Designing a minibinder against the regulatory protein ArsR

The target is the regulatory protein ArsR from Pseudomonadota.

Target sequence: MAKFLTDLDRTFSALADPTRRAIVSRLCDGPKSVSELAEPFEIALPSLLKHVRVLEQSGLVRSEKIGRVRTCSIEPRALQATEAWLQQHISGWQKRLDRMEAHIERMMRKK

Starting binder sequence: DEEIEKIERIIVIIAKIIKMNKLMDKIEKMIADDDFDDEEEEEIYKLLRKAKKTFIDVKKIIKQ

Predicted structure:
């Protein structure tokens, strides 16, 4: 249980960054080299590699070096637990939103 | 394949949840001192509508 929650925490932390979300989205189209991933973001290669390392540590991405080229690919089963977790938490997010709306309506009614 | 399509959906869902939480956090900050003018009130409702729409989008994607 604790290891499972730690893995979910790593997944959310890895995907909280918009650059890392974009990297994973591009890898959904198929494996890409580190150079190919860096090109559209206009960031330095060392910075791109730091993002890839975070994604690797979360288990979302794997990379391997074939010759002189490092190729990144999606780890398809990495997000299986995350999907189930999201479905189980829908009601909690709904409740937070409902409470906020009710609070705002109460505040506005007094004015 | 199917697993890749699931990953794409999950990424979109996570991005929308992050957006929804940021919108709600901003609203909470704006209403914290219970002192806002008509322009701030209008902004609060605008942000609330965006948060609600974002959550509706999340629910639709999860049903797929």
């Amino acid at each position: 249980m604790a290891k499972f929650l730690t893995d979910l925490d790593r997944t959310f932390s890895a995907l909280a960054d918009p650059t890392r979300r974009a990297i994973v989205s591009r890898l959904c189209d198929g494996p890409k080299s580190v150079s190919e991933l860096a090109e559209p973001f206009e960031i330095a290669l060392p910075s791109l590699l730091k993002h890839v390392r975070v994604l690797e540590q979360s288990g979302l991405v794997r990379s391997e070096k074939i010759g002189r080229v490092r190729t990144c690919s999606i780890e398809p089963r990495a997000l299986q637990a995350t999907e189930a977790w999201l479905q189980q938490h829908i009601s909690g997010w709904q409740k937070r939103l409902d409470r906020m709306e009710a609070h705002i309506e109460r505040m506005m009614r007094k004015k | 394949d199917e697993e890749i399509e699931k990953i794409e959906r999950i990424i979109v869902i996570i991005a929308k949840i992050i957006k929804m939480n940021k919108l709600m956090d901003k609203i909470e900050k704006m209403i914290a001192d219970d002192d806002f003018d008509d322009e701030e009130e209008e902004e609060i409702y605008k942000l609330l509508r965006k948060a609600k729409k974002t959550f509706i989008d999340v629910k639709k994607i999860i049903k797929q």

All structures and effects on binding described here are computational predictions, and none was measured in an experiment.

Step 1 makes the substitution Glu8Lys in the binder's first helix, and the design ranks higher than the start. Glu8 lies against target Cys28 but puts its negative charge close to target Asp29. Lysine keeps the Cys28 contact and reverses the charge, so the gain probably comes from relieving repulsion. This design becomes the baseline.

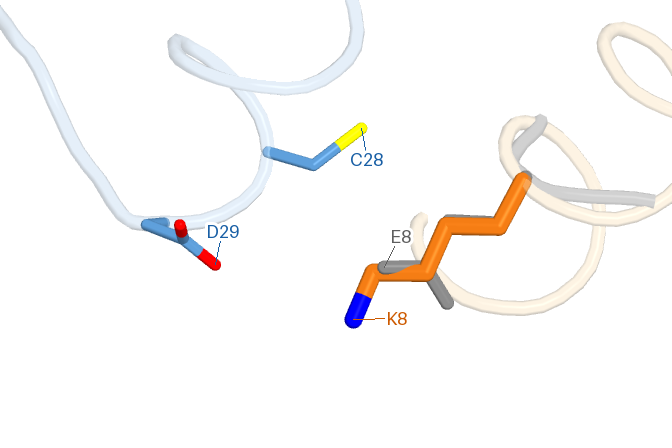
Glu8Lys beside target Cys28 and Asp29, with the old side chain in gray, the new one in orange and target residues in blue. Only one of the repeated predictions is pictured each time, with dashes for its possible hydrogen bonds; the text goes by what most predictions agree on, which may be fewer bonds.

Step 2 combines Ile14Ala+Phe55Trp+Lys59Arg, and the predicted effect is negative. In the first helix, Ala14 still reaches target Phe12 but loses Leu15. In the second, Trp55 keeps the phenylalanine's contacts with target Ile90, Trp93, Gln94 and Leu97 and adds a hydrogen bond to Gln94. Arg59 gives up the lysine's bond to that glutamine and its contact with Ile90. Thinner hydrophobic packing at position 14 is a plausible cost, though the three changes cannot be separated. The baseline stays.

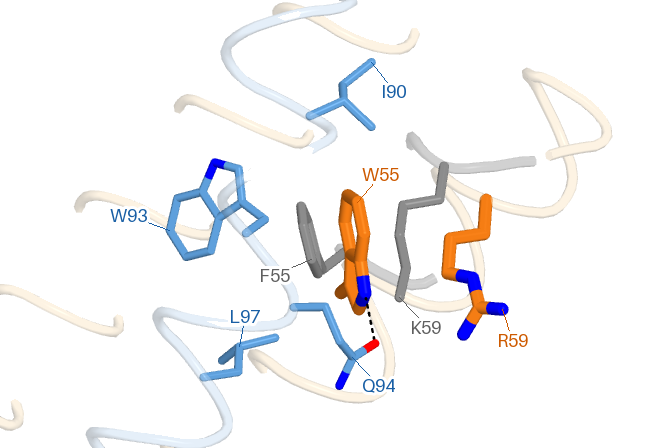
Phe55Trp and Lys59Arg with target Ile90, Trp93, Gln94 and Leu97.

Step 3 tries Lys59Ser alone and leaves the ranking about the same. The short serine loses the hydrogen bond to target Gln94 and only grazes Ile90. That bond seems to contribute little, perhaps because water can satisfy these polar groups equally well. Lys59 is retained.

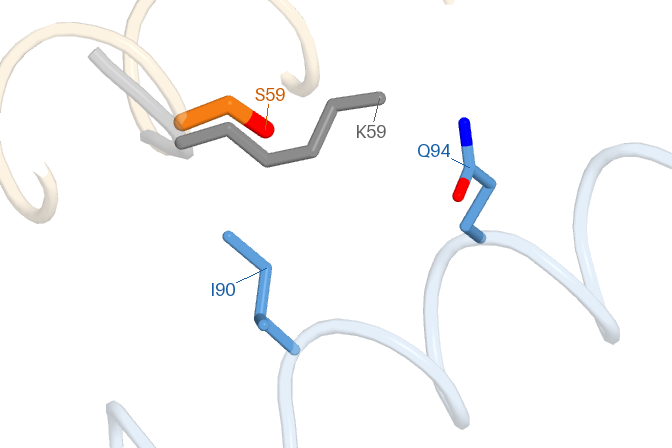
Lys59Ser near target Ile90 and Gln94.

In step 4, Lys8Val+Ile27Tyr+Glu41Gln ranks far lower. The binder can no longer be placed reliably on the target, so its new contacts are unknown. In the baseline, Lys8 touches target Cys28, Ile27 rests against Met100 and Ile104, and Glu41 meets Met108 and forms a salt bridge with Lys111. A bulky tyrosine may fit poorly in the isoleucine's place, but two charges disappear at the same time. None of these substitutions is kept.

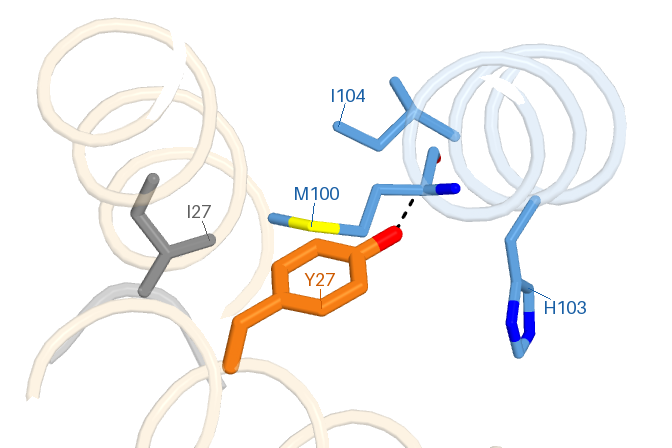
Ile27Tyr with target Met100, His103 and Ile104.

Step 5 introduces Ile4Met+Met20Phe+Ile31Leu along the first helix, with a positive predicted effect. Met4 reaches target Ile74 as well as Cys28. Phe20 keeps the contact with target Trp93 and adds Leu97, while Leu31 extends from target Met107 to His103 and Ile104. Binder Lys8 also now forms a salt bridge with target Asp29. Each new side chain remains nonpolar and covers more of the target, which may explain the gain, although none can be credited individually. All three enter the baseline.

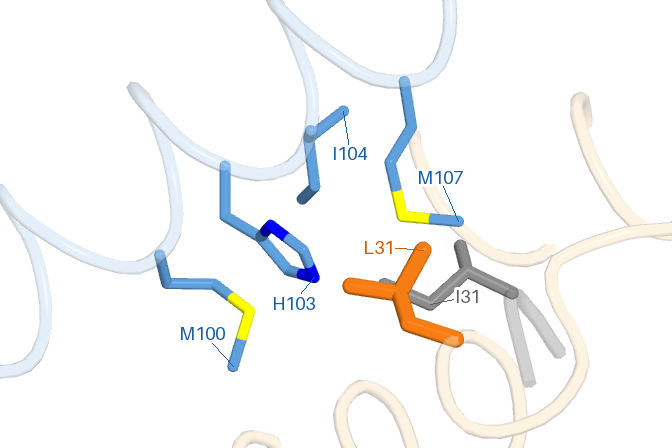
Ile31Leu with target Met100, His103, Ile104 and Met107.

Step 6 tests Met4Asp, which ranks lower. Aspartate loses target Ile74 and keeps only a marginal contact with Cys28. A short, charged side chain is probably a poor partner for these nonpolar residues, which the flexible methionine can span. Met4 stays.

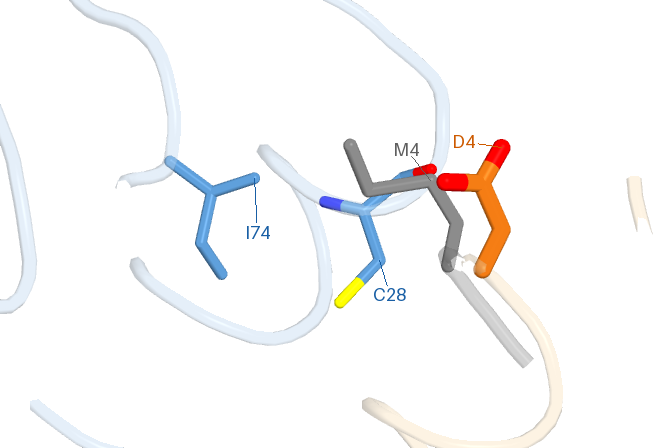
Met4Asp beside target Cys28 and Ile74.

With Val58Ile in step 7, the predicted effect is neutral. Both side chains sit near the end of the second helix and merely brush target Ile90, so the extra carbon finds nothing new to cover. The baseline keeps valine.

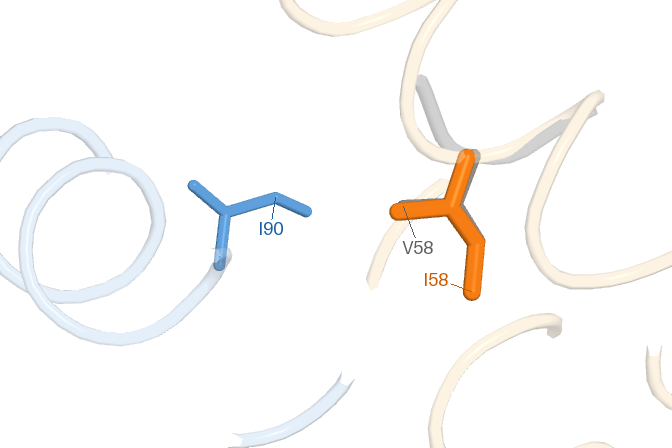
Val58Ile near target Ile90.

Step 8 applies Asn21Phe+Leu48Tyr+Phe55Leu, and the ranking is essentially unchanged. Phe21 trades a hydrogen bond with target Arg96 for contact with Trp93. Tyr48 adds target Leu97 and a hydrogen bond to Glu101, while binder Lys52 loses its salt bridge to that same glutamate. Leu55 keeps target Trp93 and Gln94 but lets go of Ile90. Gains and losses may cancel, and the set is not adopted.

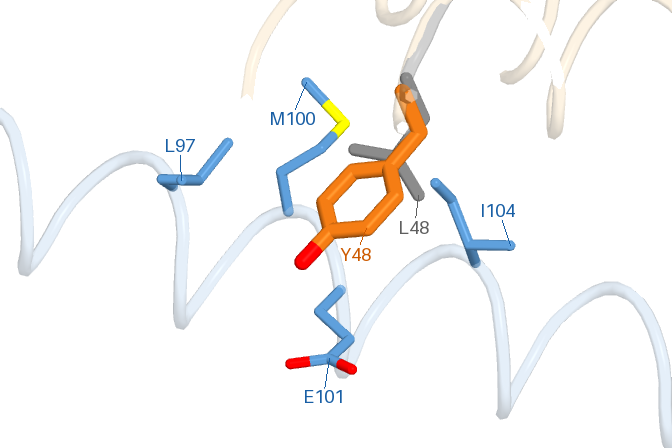
Leu48Tyr with target Leu97, Met100, Glu101 and Ile104.

For Ile10Val+Glu28Tyr+Lys59Tyr in step 9, the predicted effect is strongly negative. Val10 keeps target Leu79 and adds Glu83, and Tyr59 keeps target Ile90 without the bond to Gln94. Tyr28 meets target Ile104 in place of Met100 and loses the salt bridge with Arg96. Nearby, binder Asn21 loses its bond to Arg96 and Phe20 separates from target Trp93, while farther away binder Lys6 loses its bridge to target Glu83. Disruption around Arg96 is a reasonable suspect, though Glu28Tyr is not tested alone. The baseline holds.

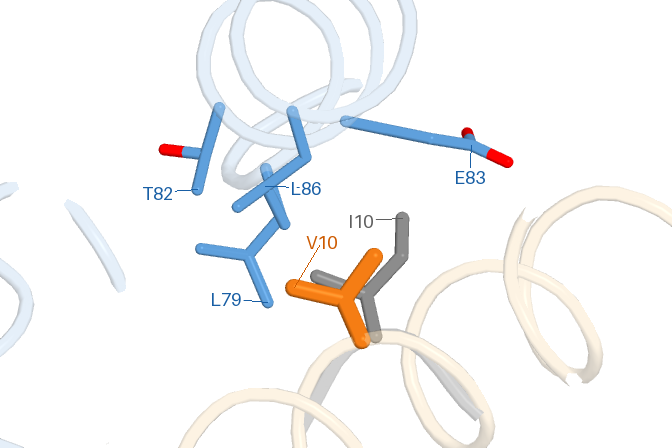
Ile10Val with target Leu79, Thr82, Glu83 and Leu86.

Step 10 brings Arg9Tyr+Asp34Tyr+Phe36His and ranks below the baseline. Tyr9 loses the arginine's salt bridge with target Glu83, and neither new tyrosine settles against the target. In the loop between the binder's helices, His36 makes a backbone hydrogen bond to target Lys111 but abandons the phenylalanine's contacts with Met107 and Met108. Methionines pack well against a nonpolar ring, so both this loss and the missing bridge could matter. The set is dropped.

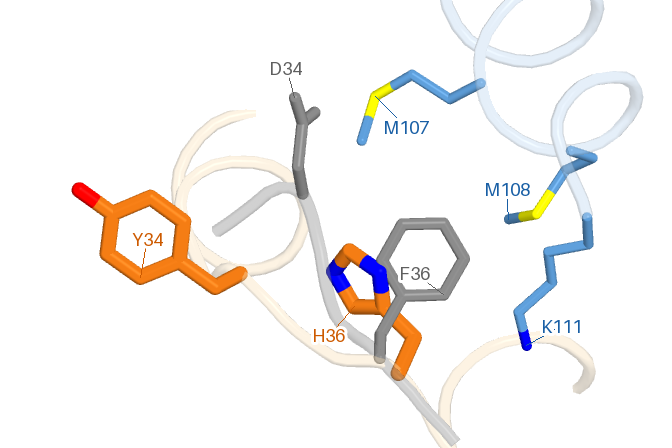
Phe36His and Asp34Tyr near target Met107, Met108 and Lys111.

In step 11, Ile17Val+Phe20Thr+Leu48Met has a negative predicted effect. Val17 keeps target Trp93 and adds Phe12, and Met48 gains target Leu97 and Met100. The small, polar Thr20, however, makes no lasting contact where phenylalanine covers target Trp93 and Leu97, and binder Lys52 also leaves Leu97. Removing the ring is the likeliest cost, apparently outweighing the additions. The baseline is unchanged.

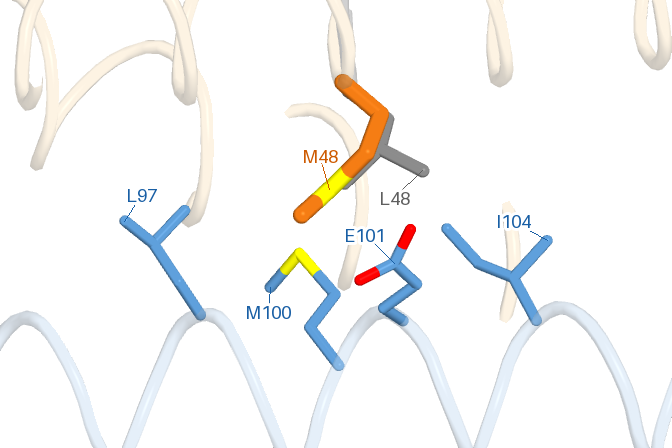
Leu48Met with target Leu97, Met100, Glu101 and Ile104.

Step 12 makes Met4Tyr+Glu41Phe+Phe55Glu, and the design ranks lower. Tyr4 holds target Ile74 but loses Cys28. Phe41 exchanges the salt bridge with target Lys111 for contacts with Ile104 and Met107, while binder Phe36 and Ile44 lose target Met108. Glu55 leaves target Ile90 and Gln94 and places a charge against Trp93 and Leu97, where shedding water is likely to be costly. Any of these could contribute, and none is carried forward.

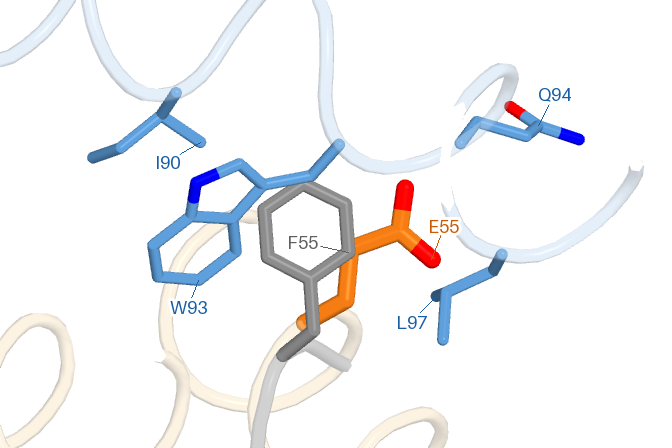
Phe55Glu with target Ile90, Trp93, Gln94 and Leu97.

Step 13, Ile11Leu+Met24Ala+Phe55Leu, ranks level with the baseline. Leu11 keeps target Val24 and swaps Arg21 for Leu15 and Ser25. Ala24 still meets target Arg96 and Met100 but misses Leu97, and Leu55 again loses target Ile90. Leucine at position 55 has now appeared in two neutral combinations, suggesting that an aromatic ring is not essential there. The baseline remains in place.

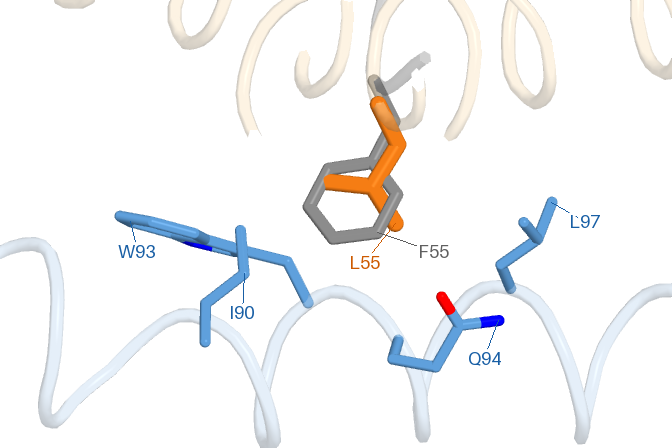
Phe55Leu with target Ile90, Trp93, Gln94 and Leu97.

Step 14 combines Lys6Arg+Ala15Gly+Ile18Phe in the first helix, and it ranks higher. Arg6 preserves the salt bridge with target Glu83 and also lies against that residue. Gly15 largely withdraws from target Arg21, while Phe18 keeps target Ala16 and reaches Phe12. Binder Ile11 gains target Leu15 too. Contact between the two phenylalanines may help, and glycine may leave room for closer packing despite its usual cost in a helix. Their separate contributions are unknown, and all three join the baseline.

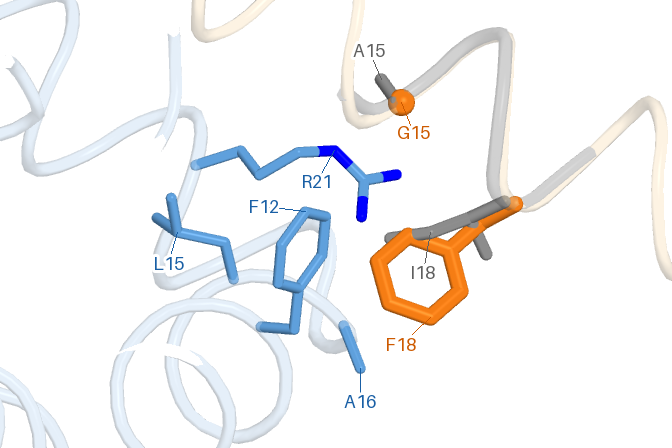
Ile18Phe and Ala15Gly with target Phe12, Leu15, Ala16 and Arg21.

Step 15 tries Ile17Val by itself, with no appreciable predicted effect. Valine maintains the contact with target Trp93, and binder Ile62 picks up target Leu86. Either branched side chain seems adequate, which points the loss in step 11 toward the other two substitutions made there. Ile17 stays.

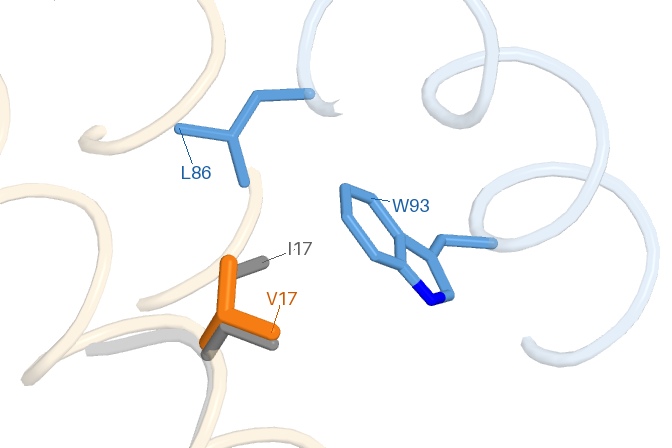
Ile17Val near target Leu86 and Trp93.

In step 16, Arg6Gln+Phe18Ala+Phe20Met ranks lower. Gln6 makes a hydrogen bond to target Glu83 instead of a salt bridge, although binder Arg9 now pairs with that glutamate. Ala18 loses target Phe12, Met20 loses target Leu97, and binder Ile11 slips off target Leu15. This undoes packing gained in steps 5 and 14 and supports a role for the rings without showing which matters more. The baseline keeps Arg6 and both phenylalanines.

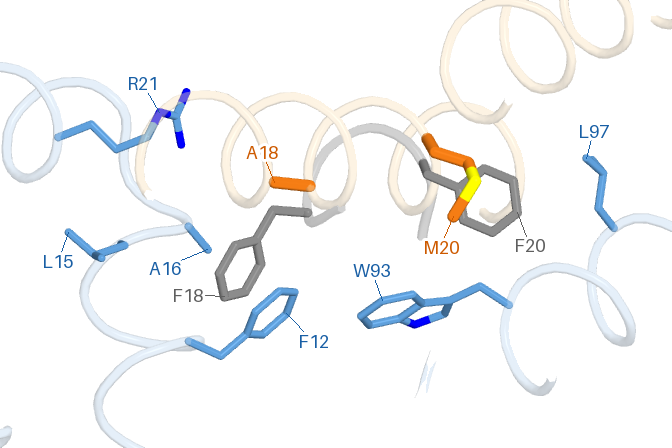
Phe18Ala and Phe20Met with target Phe12, Leu15, Ala16, Arg21, Trp93 and Leu97.

Step 17 introduces Lys8Val+Leu31Ala+Leu48Val, and the predicted effect is negative. Val8 still touches target Cys28 but cannot form the salt bridge with Asp29. Ala31 only skims the target where leucine sits against Ile104 and Met107, and Val48 meets target Glu101 instead of Ile104. Losing a charge pair while uncovering Ile104 plausibly accounts for the drop. These substitutions are set aside.

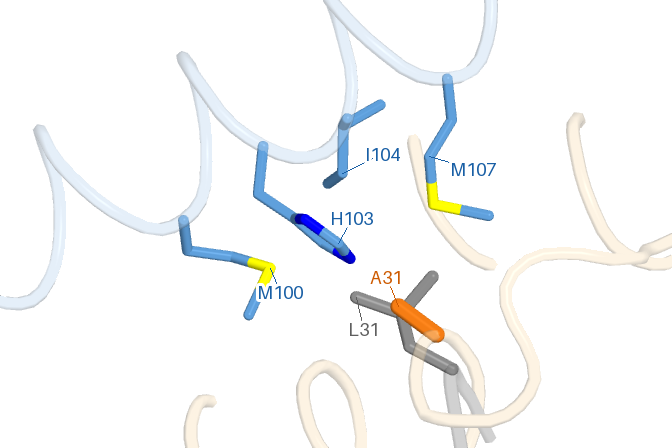
Leu31Ala with target Met100, His103, Ile104 and Met107.

Step 18 isolates Ile11Leu, and the ranking hardly moves. Leucine retains target Leu15 and Val24, gains Ser25, and gives up Arg21 and Leu79. As in step 13, this site appears to accept either shape of aliphatic side chain. Ile11 is kept.

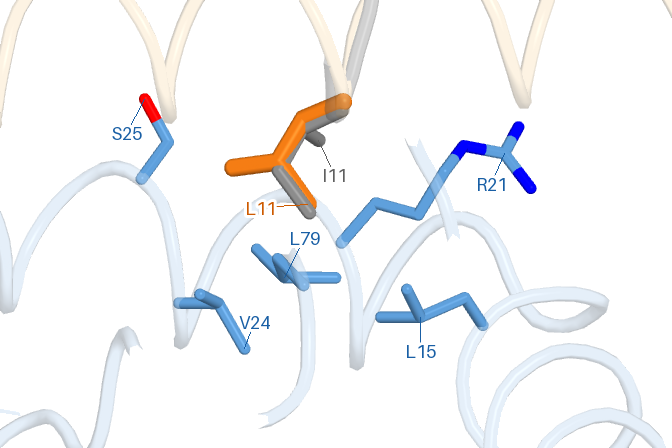
Ile11Leu with target Leu15, Arg21, Val24, Ser25 and Leu79.

Step 19 places Glu41Asn+Ile44Phe+Lys52Glu in the second helix, and the result ranks lower. Asn41 loses both target Met108 and the salt bridge with Lys111. Phe44 keeps target Ile104 but shifts from Met108 to Met100, and binder Phe36 also loses Met108. Glu52 turns a salt bridge with target Glu101 into a close approach of like charges, the kind of arrangement relieved in step 1. Repulsion and an uncovered Met108 are both plausible causes. The baseline stands.

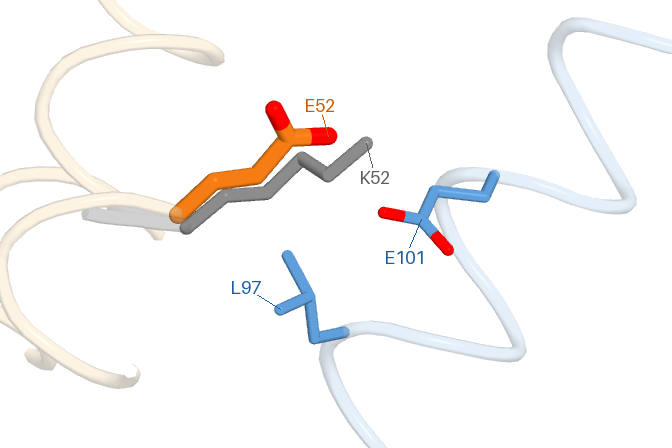
Lys52Glu beside target Leu97 and Glu101.

The best design overall comes from step 14 and carries Ile4Met+Lys6Arg+Glu8Lys+Ala15Gly+Ile18Phe+Met20Phe+Ile31Leu. It ranks far higher than the start, and its interface is predicted with confidence.

Final binder sequence: DEEMERIKRIIVIIGKIFKFNKLMDKIEKMLADDDFDDEEEEEIYKLLRKAKKTFIDVKKIIKQ

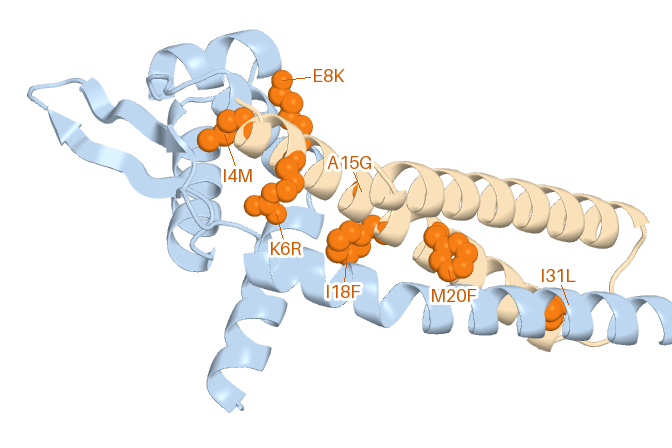
The whole final complex, with the target in pale blue, the binder in pale orange and the side chains that differ from the start as orange spheres.

For this target, the predictions favor a long nonpolar face with matching charges alongside it. On the binder's first helix, that means methionine at position 4 for target Cys28 and Ile74, aliphatic residues at 11 and 14 around Leu15, and phenylalanines at 18 and 20 for Phe12 and for Trp93 and Leu97. Farther along, binder Ile27, Leu31, Phe36, Ile44, Tyr45 and Leu48 cover the target patch formed by Met100, Ile104, Met107 and Met108. Binder position 55 suits phenylalanine, and apparently leucine, against target Trp93. Much of this evidence comes from combined substitutions, so the pattern is firmer than any single assignment.

The favored charges are positive at binder positions 6, 8 and 52, facing target Glu83, Asp29 and Glu101, and negative at 25, 28 and 41, facing target Arg96 and Lys111. Of these, only position 8 is tested alone. Conservative swaps at binder positions 11, 17 and 58, and serine at 59, make little predicted difference. The predictions argue against placing acids beside target Asp29 or Glu101, putting charges on the nonpolar patches, and trimming the side chains at binder positions 18, 20 and 31. Tyrosine at 27 or 28 also calls for caution, since each appears in a combination that ranks far lower.